The target was the WGR domain-containing protein from Thiothrix.

Target sequence: MYTSRLWVHPEKRRYYRASVYKDLLGHWVMVRDWGSLDTKLGGTKTELLAGFGQGKAQLEAVGKRRANHRYQLVEADGIGLGIC

Starting minibinder sequence: SREERAREVVEELYEKIKDDGKKSIAVKLQMVKERMRAAESEDEEEQAMEEGLRLLEQAGGDEELREKLERIAEIPDGAPAEEAIRTLEEALQ

The predicted pose of the binder on its target:
């Protein structure tokens, strides 16, 4: 199970991505990636979560902070098992 | 010891670059990476990002310097000191 959101600031040319999923060890994690659209500068942080519910709440909080910094949500994914 | 050797290499790099404007930008960019890793809030992350982008802009049109700075920017958070130093040495050649 995986959910991800990508925000972009078009004028500053920056992105911010936050993803929530259960890792290979069975831990719920939130991974935040941020950076420049025009350079390789950026960062990533991984945080352990108590569960999906905490991850969902944190994604909503990130979205509010991104909007306050004038980022625009450009992608929102919920990817289940998509085996063809 | 490995830590003593790593510290020696860092000190040698500092002496080589303290009078070189391009190399001092490279060291400052590494410090920005450490600020991003140590940041405790998204505002601190954004402030460190602003400084890093300003440093990259100081490269101007010098594509060779810009590429070296970009390699420094790609150093993973938490990389061993020896690996980070090796990457800096390669970027500063």
């Amino acid at each position: 199970m995986y959910t991800s959101r990508l925000w972009v600031h078009p004028e500053k040319r920056r992105y911010y991505r936050a993803s929530v999923y259960k890792d290979l060890l069975g831990h719920w994690v939130m991974v935040r990636d941020w950076g420049s659209l025009d350079t390789k500068l950026g960062g990533t942080k991984t945080e352990l979560l108590a569960g999906f519910g905490q991850g969902k709440a944190q994604l909503e909080a990130v979205g509010k902070r991104r909007a306050n910094h004038r980022y625009q949500l450009v992608e929102a994914d919920g990817i289940g098992l998509g085996i063809c | 010891s490995r830590e003593e050797r790593a510290r020696e290499v860092v000190e040698e790099l500092y002496e080589k670059i303290k009078d070189d404007g391009k190399k001092s930008i490279a060291v400052k960019l590494q410090m920005v990476k450490e600020r991003m890793r140590a940041a405790e809030s998204e505002d601190e992350e954004e402030q460190a990002m602003e400084e890093g982008l300003r440093l990259l802009e100081q490269a101007g049109g010098d594509e060779e310097l810009r590429e070296k700075l970009e390699r420094i920017a790609e150093i993973p958070d938490g990389a061993p000191a020896e690996e980070a130093i090796r990457t800096l040495e390669e970027a500063l050649q």

All complexes described here were modeled, and every binding outcome is a prediction rather than a measurement.

## Design 1: E50L

E50L decreased predicted affinity relative to the starting design. Glu50, in the binder's third helix, had rested against target Arg14 and formed a salt bridge with it. Leucine has no charge to offer that arginine, a plausible reason for the loss, although the variant could not be placed reliably on the target. The start remained the incumbent, the best design so far.

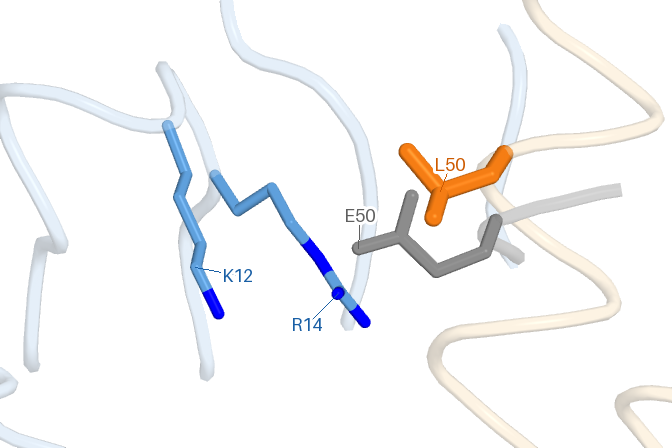
E50L near target Lys12 and Arg14, with the old side chain in gray, the new one in orange and target residues in blue. These views use one predicted model apiece and draw its polar contacts as dashes; only those that persist from model to model count as bonds in the text.

## Design 2: E42R/M49R

The double substitution E42R/M49R scored below the incumbent and was dropped. In binder helix 3, Glu42 had formed salt bridges with target Arg65 and Arg66 and a hydrogen bond with Tyr16, while binder Met49 had lain against target Gly35 and Leu41. No dependable binding geometry emerged. Arginines would probably be repelled by this basic surface, but the effect could not be divided between the substitutions.

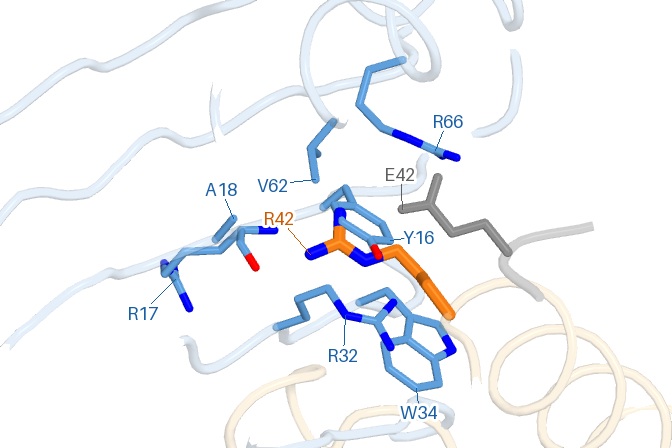
E42R, with the variant laid onto the earlier design's pose, near target Tyr16, Arg32, Trp34 and Arg66.

## Design 3: E45W

E45W was expected to reduce affinity and was not kept. Binder Glu45, also in helix 3, had paired with target Arg32 and Lys45 while touching Trp34. Tryptophan removed the charge and added a bulky ring. Either change could have been responsible, and the modeled complex was too uncertain to tell them apart.

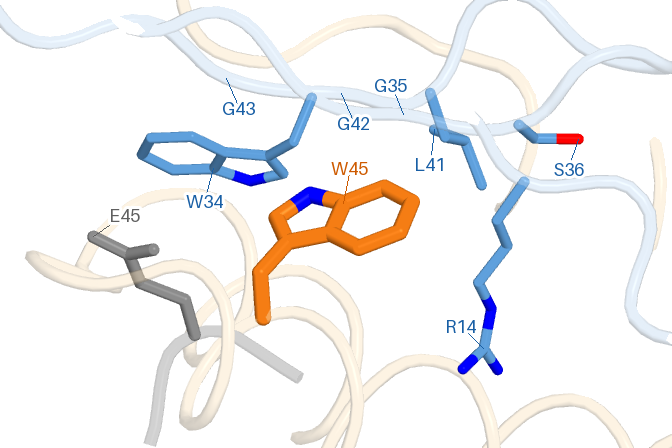
E45W with target residues including Arg14, Trp34 and Leu41.

## Design 4: M49W

Predicted affinity decreased with M49W, so methionine stayed. Binder Met49 had fitted against target Gly35 and Leu41, and contact with a glycine means a close approach to the backbone. A flexible, unbranched methionine may settle there more easily than a rigid indole, though the variant gave no trustworthy pose to confirm this.

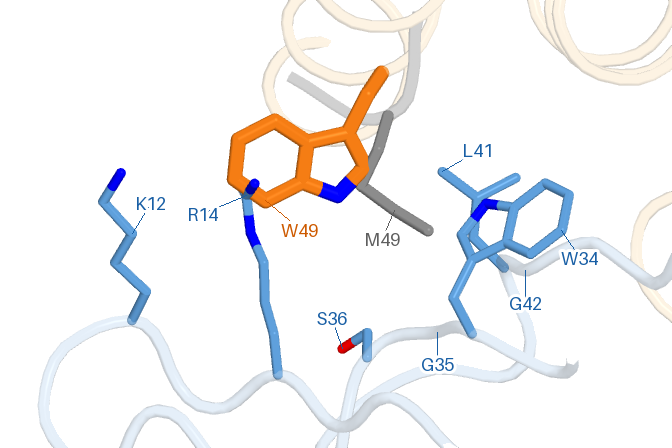
M49W, superimposed on the earlier design's pose, beside target Trp34, Gly35, Ser36 and Leu41.

## Design 5: E70R

The E70R design scored below the incumbent and was set aside. From binder helix 4, Glu70 had contacted Thr39 and Lys40 in a target loop and hydrogen-bonded to the Lys40 backbone. An arginine side chain cannot accept such a bond and would bring positive charge near the lysine. That explanation remained an inference, since the variant's position on the target was unresolved.

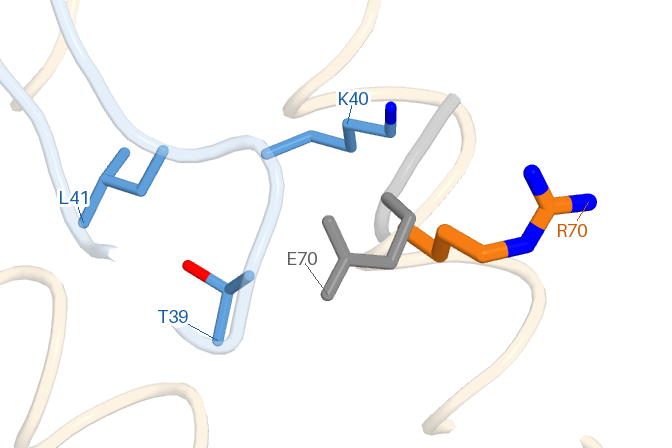
E70R beside target Thr39, Lys40 and Leu41.

## Design 6: E45D

E45D lowered predicted affinity, leaving the incumbent in place. Aspartate kept the charge with which binder Glu45 had engaged target Arg32 and Lys45, but it is shorter by a methylene group. No reliable complex was obtained. Taken with E45W, the result suggested that this position needed glutamate's reach as well as its charge.

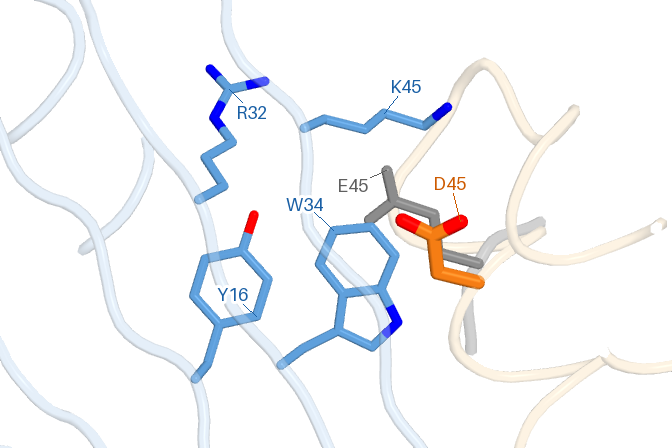
E45D among target Tyr16, Arg32, Trp34 and Lys45.

## Design 7: A73S

A73S was expected to reduce affinity and was discarded. The methyl group of binder Ala73, in helix 4, had nestled against target Lys40 and Leu41. Serine adds a hydroxyl, which is costly to remove from water unless it finds a hydrogen-bond partner. This may have been the penalty, but the variant's contacts could not be established.

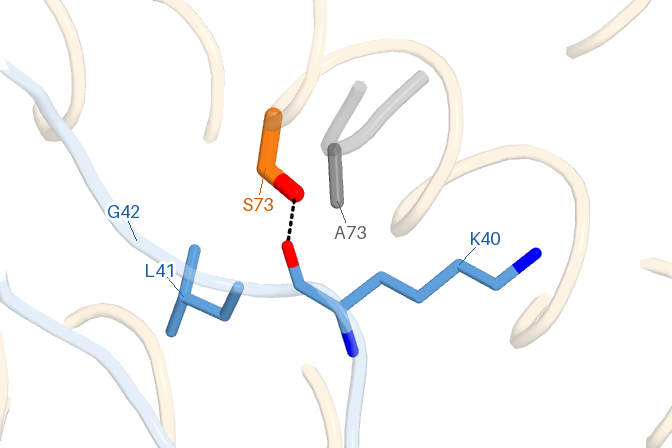
A73S next to target Lys40, Leu41 and Gly42.

## Design 8: E50D

With E50D, predicted affinity increased greatly. Whereas binder Glu50 had paired only with target Arg14, Asp50 formed salt bridges with both Lys12 and Arg14. Nearby on the same helix, binder Glu46 gained close contact with target His69 and Tyr71, and binder Met49 with target Trp34.

The shorter acid may have let helix 3 sit more snugly while preserving the charge that leucine had removed. The same shortening had been unfavorable at binder position 45, so the value of a conservative substitution depended on its surroundings. This design became the incumbent.

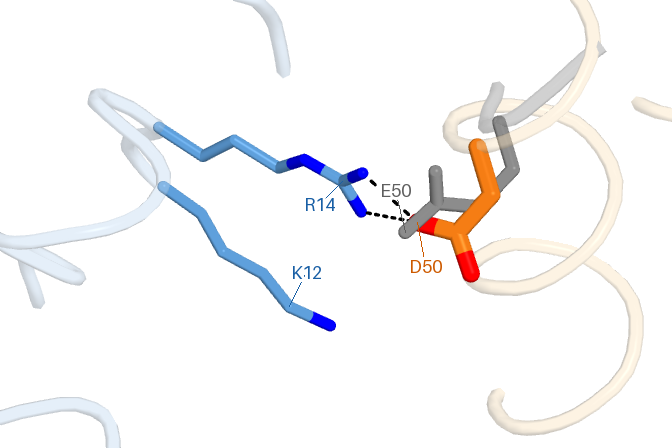
E50D beside target Lys12 and Arg14.

## Design 9: I25L/A84R

I25L/A84R scored above the E50D incumbent. Neither binder position, 25 in helix 2 or 84 in helix 5, touched the target consistently before or after. Elsewhere, binder Lys33 gained a hydrogen bond to the backbone of target Gly42, while binder Met36 lost contact with target Leu41 and binder Ala73 with target Lys40.

A small adjustment of the binder's helices was possible, but the contacts did not clearly explain the gain, and neither substitution was tested alone. Both were carried forward with E50D.

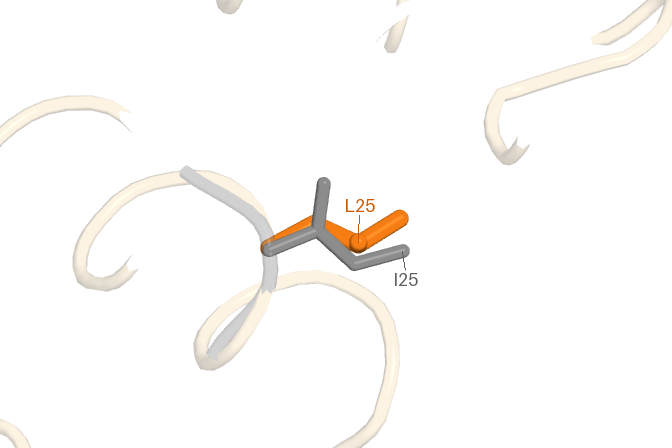
I25L in the binder, with no target residue close enough to be drawn.

## Design 10: M49W/A73E

Predicted affinity decreased sharply with M49W/A73E, and the pair was rejected. In the incumbent, binder Met49 lay among target Arg14, Trp34, Gly35, Ser36 and Leu41, and binder Ala73 also touched that leucine. Enlarging both side chains probably crowded this patch, and no credible bound arrangement was found. Because M49W had already been unfavorable alone, the contribution of A73E remained unknown.

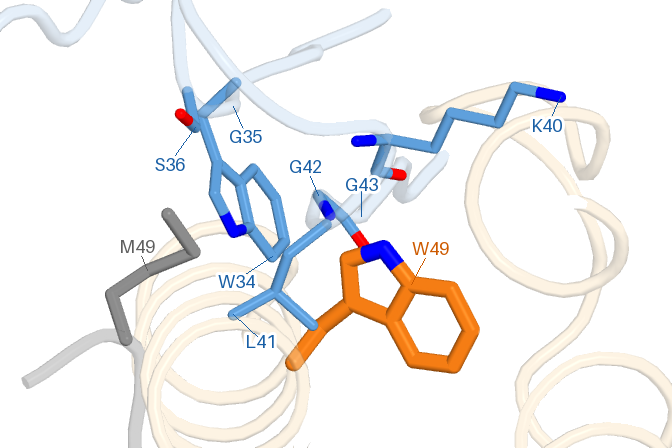
M49W, with the variant laid onto the earlier design's pose, near target Trp34, Gly35, Ser36 and Leu41.

## Design 11: L53D

L53D left predicted affinity essentially unchanged. Binder Leu53, in helix 3, had made nonpolar contact with target Thr39 and Leu41, whereas Asp53 formed a salt bridge with target Arg14 instead. The new charge pair apparently made up for the lost packing, an example of different chemistry giving a similar result. The incumbent kept its leucine.

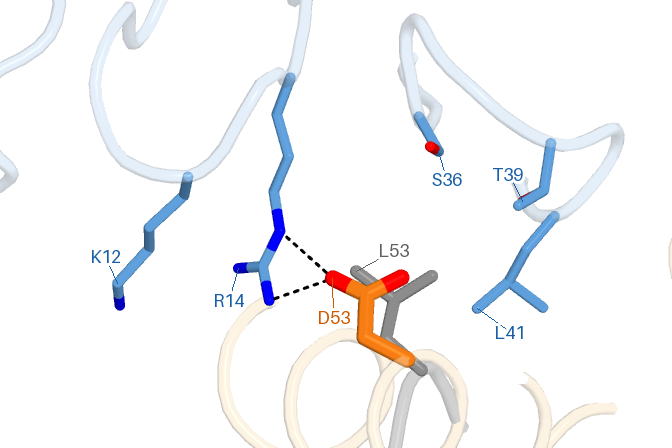
L53D with target residues including Arg14, Thr39 and Leu41.

## Design 12: D50P

The D50P design scored far below the incumbent. Binder Asp50 had held a salt bridge with target Arg14, which proline only grazed. Binder Glu46 also lost its salt bridge to that arginine and its contact with target His69, and binder Leu56 parted from target Leu41. New contacts, including a hydrogen bond from binder Glu45 to target Trp34, did not compensate.

Proline lacks both a charge and the backbone amide hydrogen used in a helix, so it may have distorted helix 3 as well. Asp50 was retained.

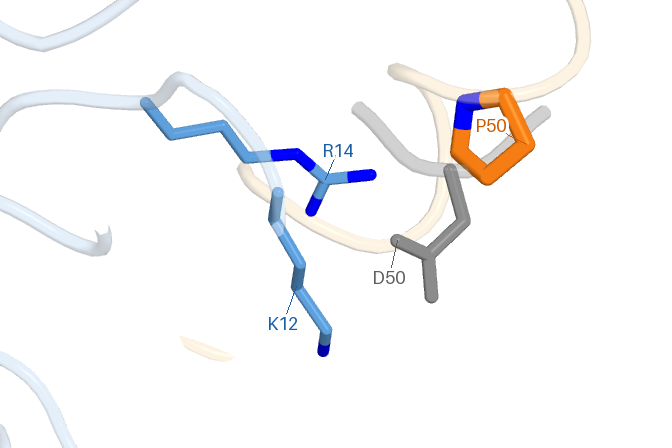
D50P near target Lys12 and Arg14.

## Design 13: I17F

I17F was expected to enhance affinity. Position 17 lay in binder helix 1, where neither isoleucine nor phenylalanine made lasting contact with the target, so the interface offered no explanation. The larger aromatic side chain might have steadied the binder's own fold, but that was conjecture. I17F joined I25L/E50D/A84R in the new incumbent.

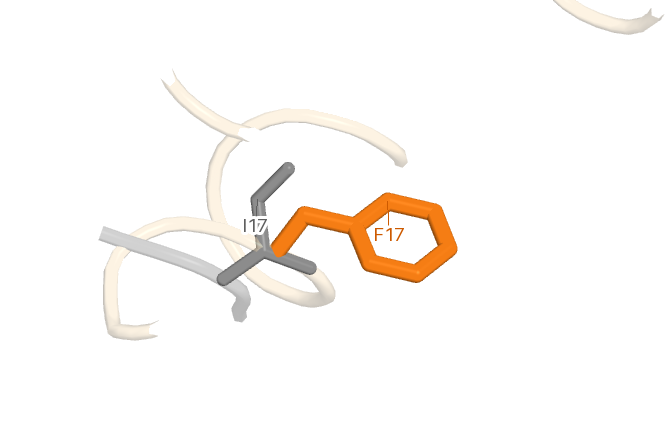
I17F in the binder, with no target residue near enough to appear.

## Design 14: M49Q

M49Q decreased predicted affinity and was not adopted. Binder Gln49 still touched target Arg14 and Leu41 and added a hydrogen bond to the Leu41 backbone, but it lacked methionine's contacts with target Trp34, Gly35 and Ser36. The bond apparently did not repay the lost packing and the cost of burying an amide. Together with M49W, this pointed to a need for a side chain both slender and nonpolar.

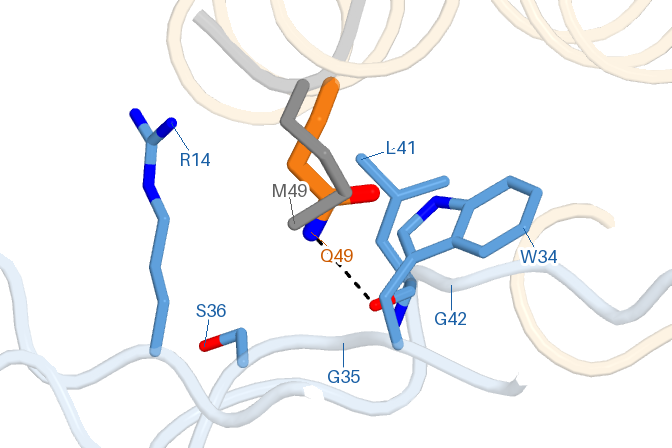
M49Q among target Arg14, Trp34, Gly35, Ser36 and Leu41.

## Design 15: E40V/E45Q

E40V/E45Q scored below the incumbent, which therefore stood. Binder position 40, in a loop, had no persistent target contact with either residue. Binder Gln45 stayed against target Trp34 but lost the salt bridges to Arg32 and Lys45. Binder Met36 also lost its backbone hydrogen bond to target Lys45, while gaining contact with Leu41 and Gly42, and binder Glu42 gained packing against target Tyr16.

Glutamine has glutamate's length without its charge, so the missing salt bridges were a likely cause, consistent with the other substitutions at position 45. An effect of E40V could not be excluded.

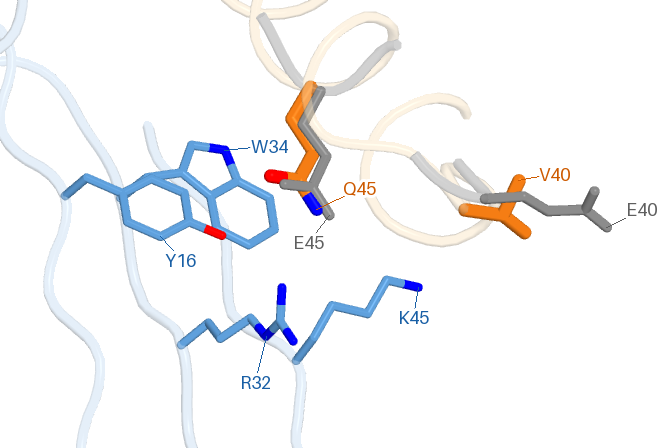
E40V/E45Q with target Tyr16, Arg32, Trp34 and Lys45.

## Design 16: E74R

Predicted affinity held about steady with E74R. Binder Glu74, in helix 4, had leaned against target Lys40 and formed a salt bridge with it, and arginine preserved only the packing. That a charge reversal was tolerated suggested the bridge was worth little, as is common when water competes for the charged groups. The incumbent was unchanged.

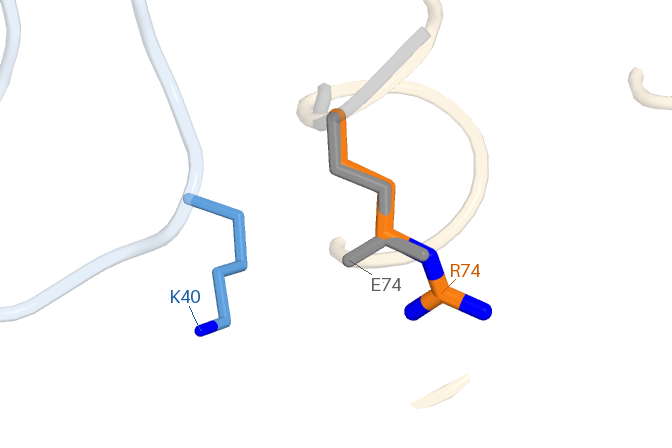
E74R beside target Lys40.

## Design 17: E74Y

E74Y scored about level with the incumbent and was not carried forward. Binder Tyr74 likewise maintained contact with target Lys40 without the salt bridge. Acidic, basic and aromatic residues had now performed similarly here, perhaps because each could lie along the lysine's hydrocarbon chain, or because the position contributed little.

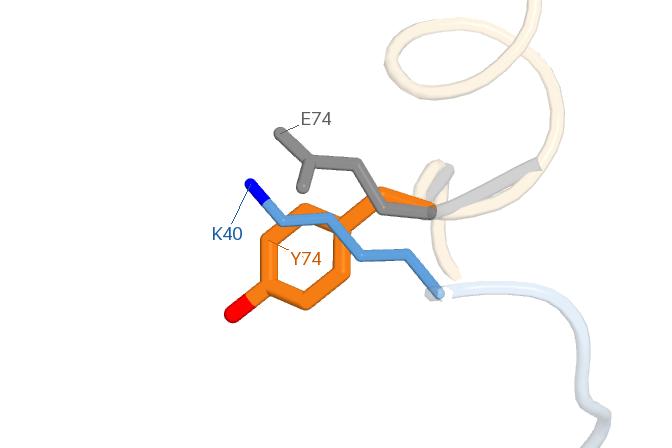
E74Y beside target Lys40.

## Design 18: L53F

L53F was expected to reduce affinity, so leucine stayed. Binder Phe53 kept the contact with target Leu41, gave up Thr39 and reached Arg14 and Ser36. Meanwhile, binder Met49 lost its own contact with target Ser36. The ring may have intruded on its neighbor's space, which would also fit the tolerance of the smaller aspartate at position 53.

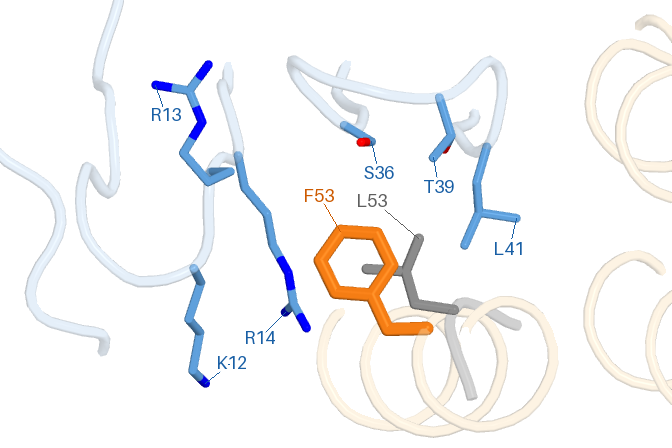
L53F near target Arg14, Ser36, Thr39 and Leu41.

## Design 19: D43F/D77L

D43F/D77L made no appreciable difference to predicted affinity. In helix 3, binder Asp43 had hydrogen-bonded to target His69, whereas Phe43 found no stable partner. Binder Asp77, in a loop, had touched target Gly43 and Thr44 and hydrogen-bonded to the Thr44 backbone; its replacement, leucine, lay against target Trp34, Gly43 and Lys45. New nonpolar contact may have offset the lost hydrogen bonds, or both substitutions may have mattered little. Neither was kept.

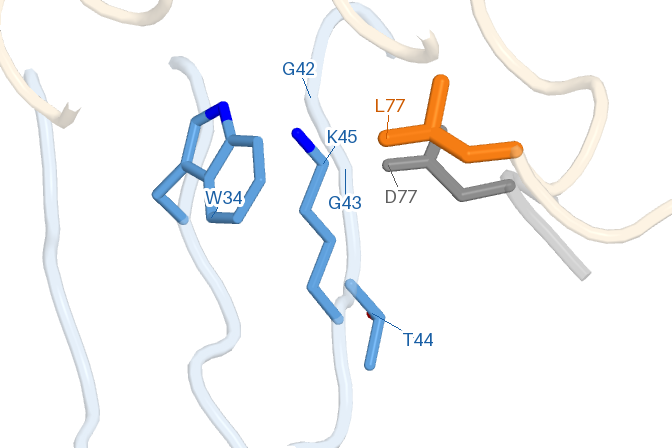
D77L near target Trp34, Gly43, Thr44 and Lys45.

## The final design and the target's preferences

The best design overall was design 13, carrying I17F/I25L/E50D/A84R. It scored far above the start, and its interface was modeled with confidence.

Final sequence: SREERAREVVEELYEKFKDDGKKSLAVKLQMVKERMRAAESEDEEEQAMDEGLRLLEQAGGDEELREKLERIAEIPDGAPAEERIRTLEEALQ

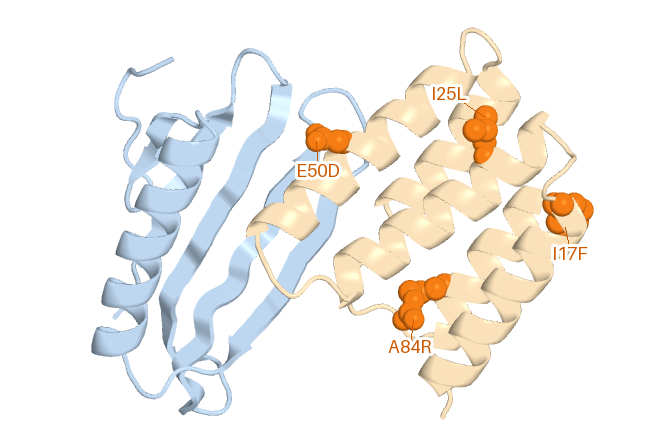
The whole final complex, with the target in pale blue, the binder in pale orange and side chains that differ from the start as orange spheres.

The predictions favored an acidic binder helix 3 facing the target's basic residues, with each acid matched in length to its site. Binder position 45 did best with glutamate, reaching target Arg32 and Lys45, and binder position 50 with the shorter aspartate, beside target Arg14. Binder Glu42 paired with target Arg65 and Arg66, and binder Glu46 with target Arg14 and Arg66, although neither glutamate was tested alone.

Around target Leu41, the models favored nonpolar binder side chains of modest bulk: flexible Met49 across the adjoining strand and small Ala73 against the loop, with binder Glu70 bonding to that loop's backbone. Binder position 53 accepted leucine or aspartate, and position 74 was permissive. Away from the interface, Phe17 and the Leu25/Arg84 pair in the binder increased predicted affinity for reasons the contacts left open.

The predictions argued against removing or shortening the acid at binder position 45, placing leucine or proline at 50, reversing the charge at 70, introducing polar groups at 49 or 73, and fitting aromatic rings into 49 or 53.